Mutating a minibinder against D-erythrulose 4-phosphate isomerase

The target, D-erythrulose 4-phosphate isomerase, has this sequence: MEASKVRIAVGSDFIGWELKATLTELLKAHPQVTALEDLGVASREDKSDYPDIGFALARFIAQGKADRGLLICGTGIGMAISANKVPGIRAATTHDPYSLERAILSNNCQIICMGARVVTAELAKSLIAPWLEYTFDPAGASSSKVDKINALEREGL

The starting design, a 63-residue minibinder, has this one: QFNRAAHPRWKREIMAELRASRRERQARGEGSTISADDLDPDNLDAVEVAAYNRSYRRFARSQ

The two are predicted to dock like this:
Amino acid sequence: MEASKVRIAVGSDFIGWELKATLTELLKAHPQVTALEDLGVASREDKSDYPDIGFALARFIAQGKADRGLLICGTGIGMAISANKVPGIRAATTHDPYSLERAILSNNCQIICMGARVVTAELAKSLIAPWLEYTFDPAGASSSKVDKINALEREGL
Amino acid sequence: QFNRAAHPRWKREIMAELRASRRERQARGEGSTISADDLDPDNLDAVEVAAYNRSYRRFARSQ
Repeated sequence: MEASKVRIAVGSDFIGWELKATLTELLKAHPQVTALEDLGVASREDKSDYPDIGFALARFIAQGKADRGLLICGTGIGMAISANKVPGIRAATTHDPYSLERAILSNNCQIICMGARVVTAELAKSLIAPWLEYTFDPAGASSSKVDKINALEREGL
Repeated sequence: QFNRAAHPRWKREIMAELRASRRERQARGEGSTISADDLDPDNLDAVEVAAYNRSYRRFARSQ
């Protein structure tokens, strides 16, 4: 059975830049990854605010230009809040294997967020393969709960 | 339905361990009220999640 192919977008603020660079090298080498777009910041010296990066990456995915995204800031929390403002996007901050797994398998998140001040590079690297391998089952038990989230969003709140 | 592509042997082993542990804890009146026979990654309690994460970290280091 052939593993699913995935197009990846990555983004960070200056705090997350180094971890993003580390994980990008792992992602570029991963056989499931067919494209990788780095939406910034391009250097540790670029102090662009994390919401701008979060909005840009979330829009990139919402426009169908990538399949999944990784957003990194100090705690990952602001990135998730920012990305979740973009219609059609579900983003979650995850710092452990269980939460990362549930974000995909239960919540159908397209974007995983991490905090460079919270997760070690060792742990973050270990989570990349399962993140890419997990797939949400639209026929599974969690689908109706995700549908409720999507339905509220369509109401224009 | 269980995601078989993500470390299937490790997942089978840890779920079996958690099921046995849940039975033992329930015999002491502790933890989840959901039967150990119905244990699923979607219904782990906090003690089980901690063990799940510890087991994953050991597994990942051995790769």

The site spans target D96 to S106, which includes P97, Y98, E101 and R102, and a second stretch from L123 to Y134. The binder meets it with two helices and nearby loops. Structures and outcomes are computed, not measured: every verdict on binding reflects how a structure prediction model rates the interface. Each round mutates the best design so far, the parent sequence, and is compared with it.

Round 1. P41→L ranks lower and is dropped. This binder loop residue hydrogen-bonds to target Y98 through its backbone, and leucine keeps that bond without adding a contact. The contacts do not explain the decline.

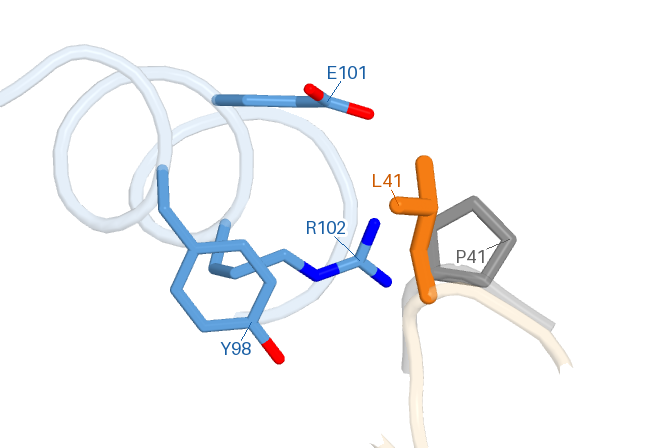
P41→L near target Y98, E101 and R102, with the old side chain gray, the new one orange and target residues blue. Throughout, dashed lines are the polar contacts of just the one model drawn; the text goes by what most predictions agree on, which may be fewer bonds.

Round 2. A5→K + L44→V is predicted to destabilize the complex severely and is discarded. In the parent sequence, A5 in the first helix rests against target E133, and loop residue L44 against target Y98. The variant cannot be placed reliably. Valine may be too short to cover the tyrosine ring, but the lysine could also be responsible.

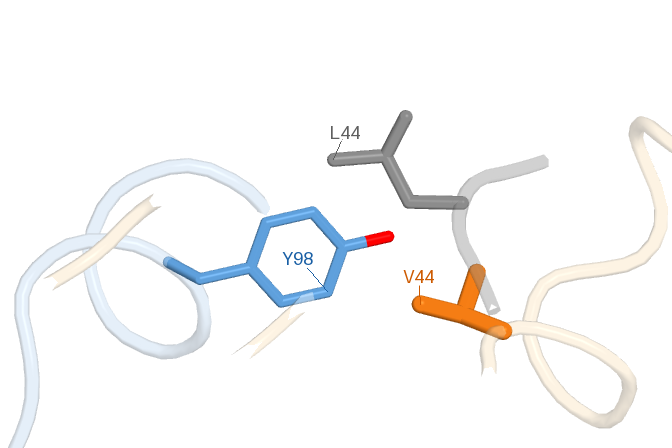
L44→V beside target Y98, with the variant laid onto the parent's pose.

Round 3. With N53→R, predicted binding is sharply reduced, so the parent sequence stays. From the binder's second helix, N53 hydrogen-bonds to target D96 and the backbone of Y98 while nestling against D96 and P97. Arginine leaves the binding mode uncertain. Although its charge complements D96, it is probably too long to reproduce the close bonds of a small amide.

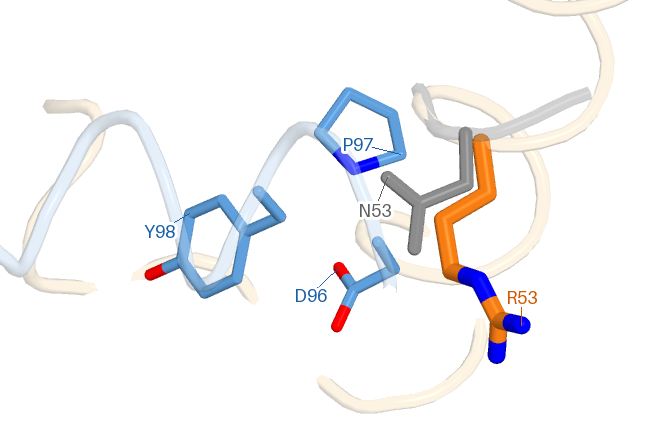
N53→R with target D96, P97 and Y98.

Round 4. Y52→F is predicted to be harmless, but offers no gain and is not adopted. Removing the hydroxyl from this second-helix residue ends its hydrogen bond to target E101, while the ring stays on target Y98 and also meets P97. Elsewhere, binder F2 reaches target A129, and binder K11 loses its bond to target Y134. The ring appears to matter more than the hydroxyl.

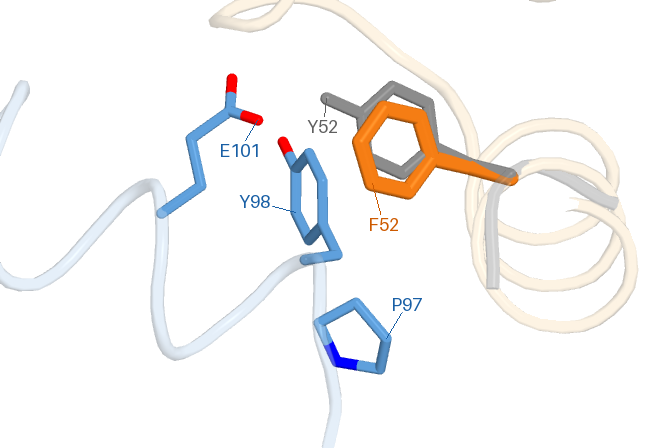
Y52→F with target P97, Y98 and E101.

Round 5. H7→F + P41→F ranks higher and becomes the parent sequence. H7, in the first helix, only grazes target P130 and E133, whereas F7 lies against target Y134. F41 keeps the backbone bond to target Y98. Binder F2 now contacts target A129 and P130, and binder R4 forms a salt bridge with target E133, although the K11 bond to target Y134 and the D42 salt bridge to target R102 disappear. Better nonpolar packing near the binder's N-terminus is a plausible cause, but neither mutation is tested alone.

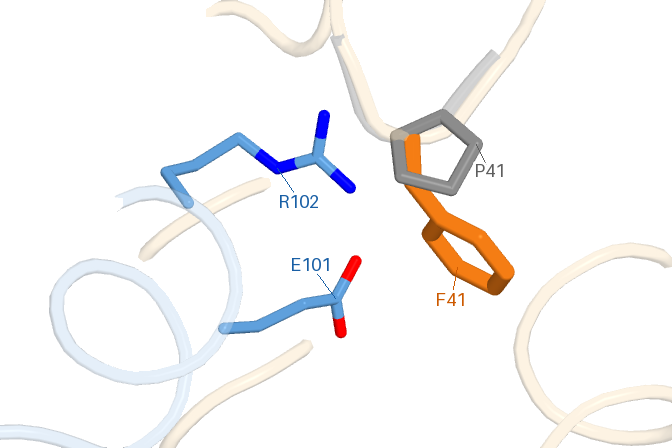
P41→F near target E101 and R102.

Round 6. K11→I + Y56→L is far inferior by the score and is rejected. K11, in the first helix, normally pairs with target E101. Y56, in the second, covers target P97, S126 and P130 and hydrogen-bonds to the S126 backbone. No dependable arrangement emerges for the variant, which gives up both a complementary charge and a broad ring, and either loss could be to blame.

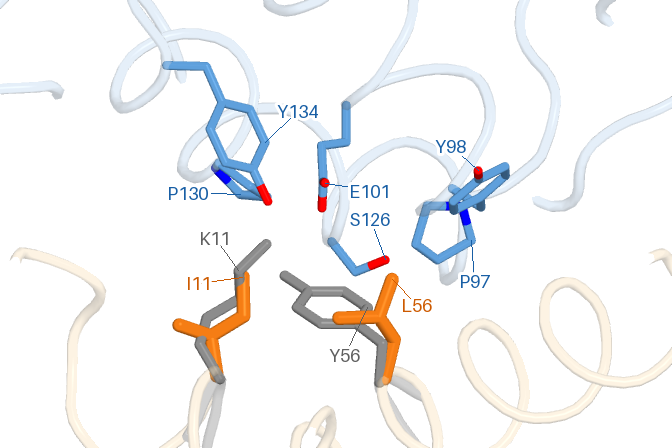
Y56→L + K11→I laid onto the parent's pose, with target P97, Y98, E101, S126, P130 and Y134.

Round 7. L44→M is predicted to be harmful, and leucine is retained. Methionine still touches target Y98. Binder F41 gains contact with target E101 and R102, and binder D42 recovers its salt bridge, but binder Y52 slips off target P97. Leucine's shape may suit this spot better, and extra contacts evidently do not guarantee a higher rank.

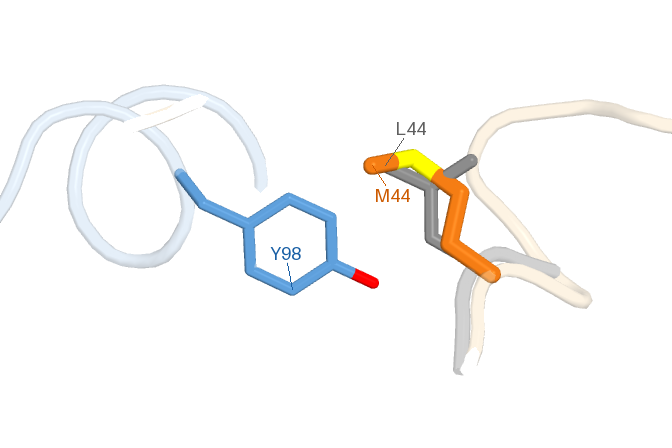
L44→M beside target Y98.

Round 8. F2→M + N53→R ranks much lower and is set aside. In the binder's N-terminal loop, methionine touches target A129 and P130 just as phenylalanine does. R53 still touches target D96, but loses asparagine's hydrogen bonds and its contact with P97. Binder K11 bonds to target Y134 again and binder F41 meets target E101, without rescuing the design. Given round 3, arginine is the likelier cause.

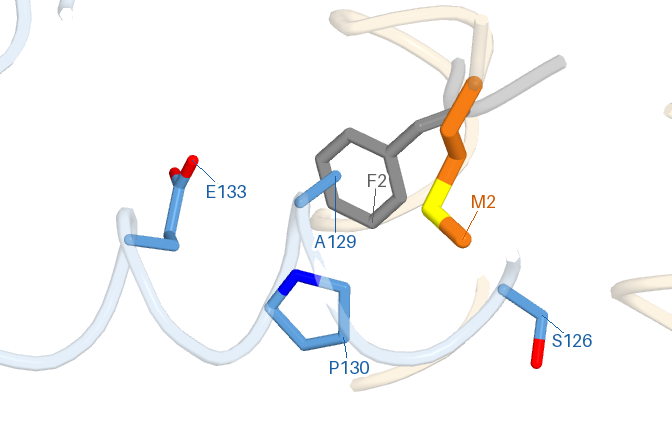
F2→M with target S126, A129, P130 and E133.

Round 9. For R4→F + Y56→E, predicted binding is reduced, and the parent sequence stands. R4, in the first helix, touches target A3 and pairs with target E133, while F4 makes no lasting contact. E56 keeps only target P97, giving up S126 and P130. Binder Y52 also leaves P97, although binder D42 bonds to target R102 and S106. Both the lost salt bridge and a carboxylate on a largely nonpolar patch could contribute.

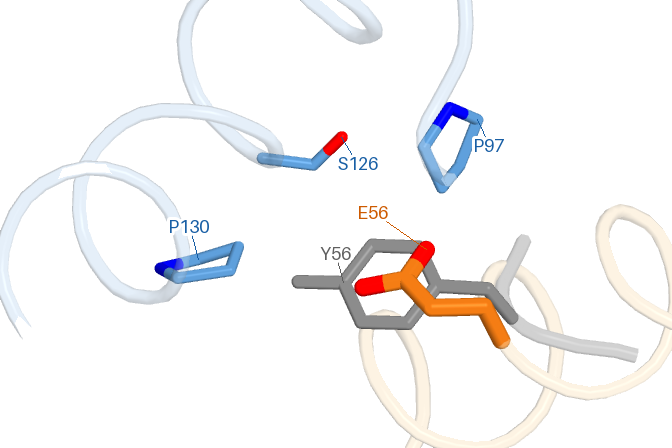
Y56→E with target P97, S126 and P130.

Round 10. D42→R + R57→K is predicted to be very harmful and goes no further. Loop residue D42 only brushes target Y98 and R102, and second-helix R57 only skims target H95, D96, P97 and L123. The model finds no trustworthy placement for the variant. Such light contacts explain little, although R42 would put a positive charge near target R102.

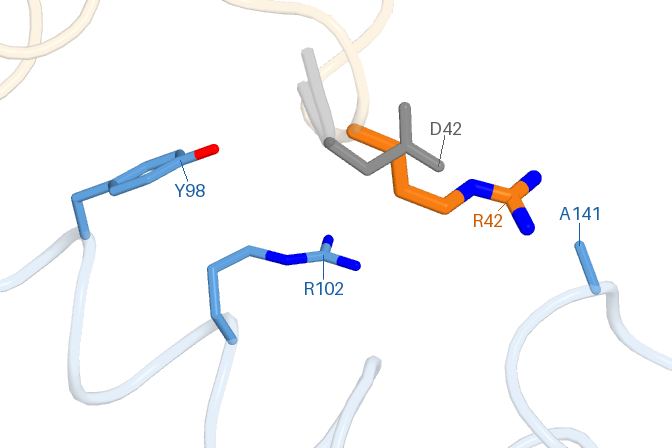
D42→R with target Y98, R102 and A141.

Round 11. P8→A is predicted to stabilize the complex and is carried forward. Neither residue makes sustained contact with the target. Position 8 lies in the first helix, however, and alanine restores the backbone hydrogen-bond donor that proline lacks, so it may steady the helix carrying R4, F7 and K11. Binder R4 now also leans against target E133, while binder F2 loses target P130.

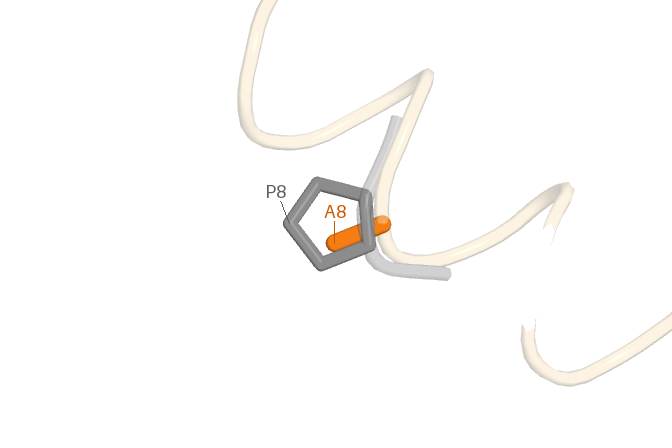
P8→A, with no target residue close enough to be drawn.

Round 12. Y56→L + R57→F ranks far lower, leaving the parent sequence in place. Leucine touches target P97 and P130 but loses both the packing and the hydrogen bond at S126, which binder A60 now contacts. F57 meets target L123, as arginine does. Leucine may cover this patch too poorly, though here, as in round 6, a second mutation clouds its effect.

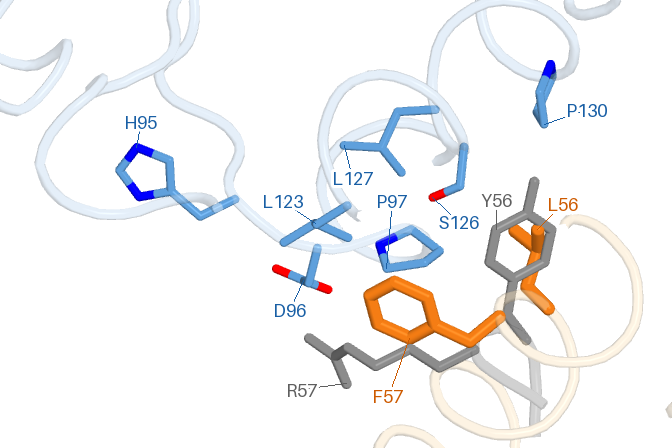
Y56→L + R57→F with target H95, D96, P97, L123, S126, L127 and P130.

Round 13. Predicted binding is greatly reduced by K11→I + D42→S, and the pair is abandoned. The variant has no well-defined position on the target. Isoleucine cannot form the lysine's salt bridge with target E101, and serine removes a negative charge lying near target R102. The shared mutation with round 6 casts suspicion on K11→I without isolating it.

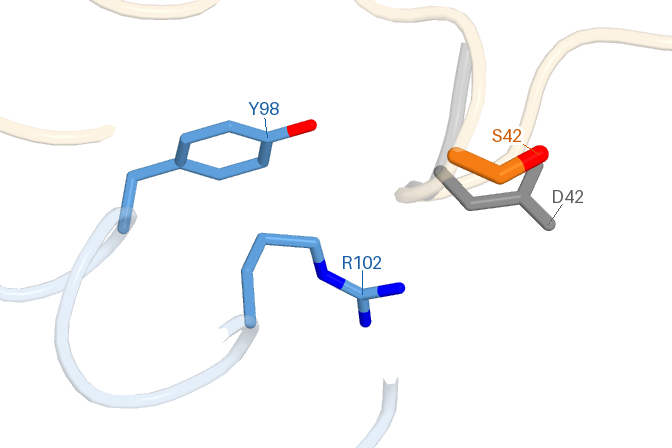
D42→S near target Y98 and R102, with the variant laid onto the parent's pose.

Round 14. D40→E + Y56→F is superior by the score and becomes the parent sequence. Loop position 40 has no persistent target contact with either acid. F56 gives up the hydrogen bond to the target S126 backbone, but keeps P97, S126 and P130 and adds L127. Binder F2 also regains target P130. A purely nonpolar ring may settle better among these prolines and leucine, though an indirect effect of E40 cannot be excluded.

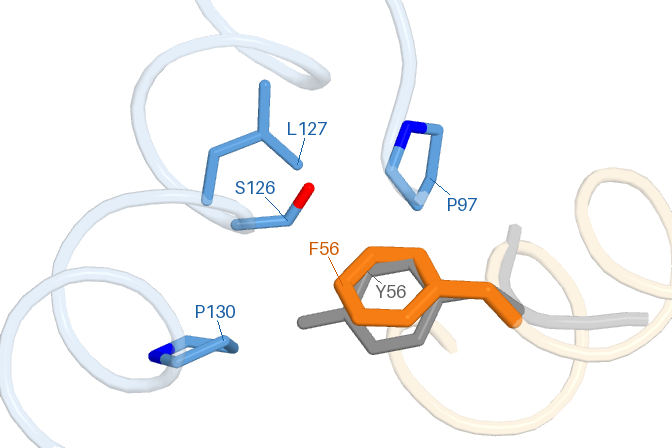
Y56→F with target P97, S126, L127 and P130.

Round 15. V49→F + R61→E is predicted to destabilize the complex strongly and is not kept. Both positions are in the second helix. V49 rests on target Y98, and the larger phenylalanine also reaches D96. R61 lightly touches target E122, so glutamate brings like charges together. Repulsion, crowding near D96 or both may outweigh a new hydrogen bond from binder R4 to target Q32.

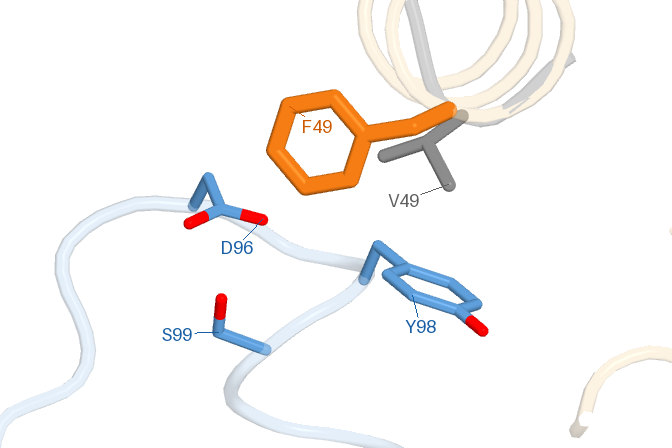
V49→F with target D96, Y98 and S99.

Round 16. K11→Y + D42→Q ranks much lower and is discarded. Tyrosine removes the charge that pairs with target E101, and glutamine neutralizes a residue at the edge of target Y98, R102 and S106. The variant cannot be docked with confidence. This echoes the other K11 replacements, each of which also comes with a second mutation.

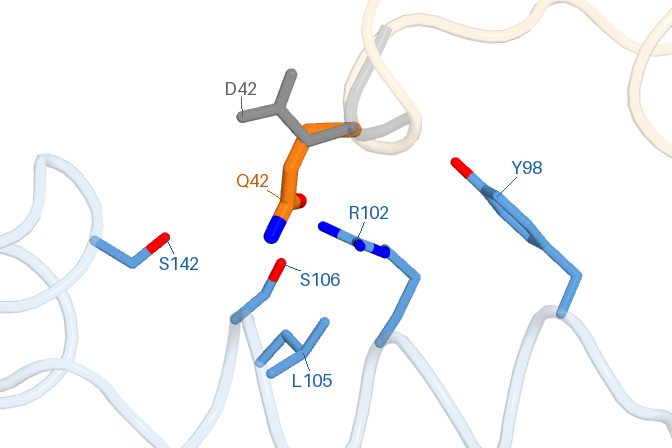
D42→Q laid onto the parent's pose, with target Y98, R102, L105, S106 and S142.

The best design comes from round 14 and carries H7→F + P8→A + D40→E + P41→F + Y56→F. It ranks far higher than the starting design, and its interface is predicted with confidence.

Its sequence is: QFNRAAFARWKREIMAELRASRRERQARGEGSTISADDLEFDNLDAVEVAAYNRSFRRFARSQ

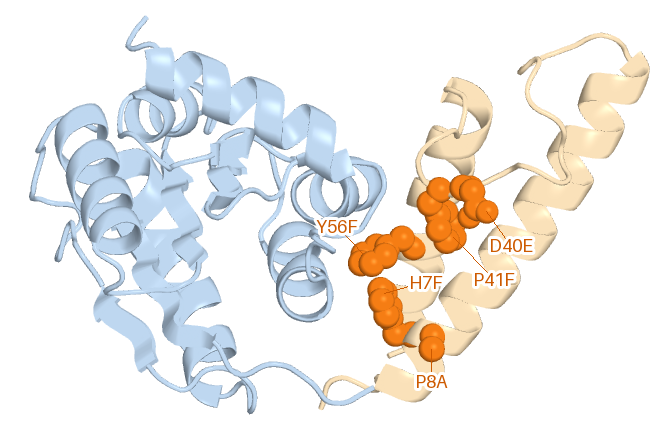
The whole final complex, with the target pale blue, the binder pale orange and side chains that differ from the start as orange spheres.

For this target, the predictions favor nonpolar cover over two neighboring patches. Around target P97 and Y98, the binder uses L44, V49 and an aromatic ring at 52, whose hydroxyl is dispensable, while the backbone of F41 bonds to Y98. Across target S126 to Y134, it uses phenylalanines at 2, 7 and 56, with F56 reaching back to P97. Alanine is preferred to proline at binder position 8, probably for the sake of the helix.

The favored polar anchors are the small amide of binder N53, bonded to target D96 and the Y98 backbone, and the positive charges of binder K11 and R4, facing target E101 and E133. The clearest mutations to avoid, each tested alone, are arginine at binder position 53, methionine at 44 and leucine at 41. With less certainty, because they come in pairs, the predictions also disfavor removing the charge at 4 or 11, replacing D42, losing the ring at 56, adding bulk at 49 and placing an acid beside target E122.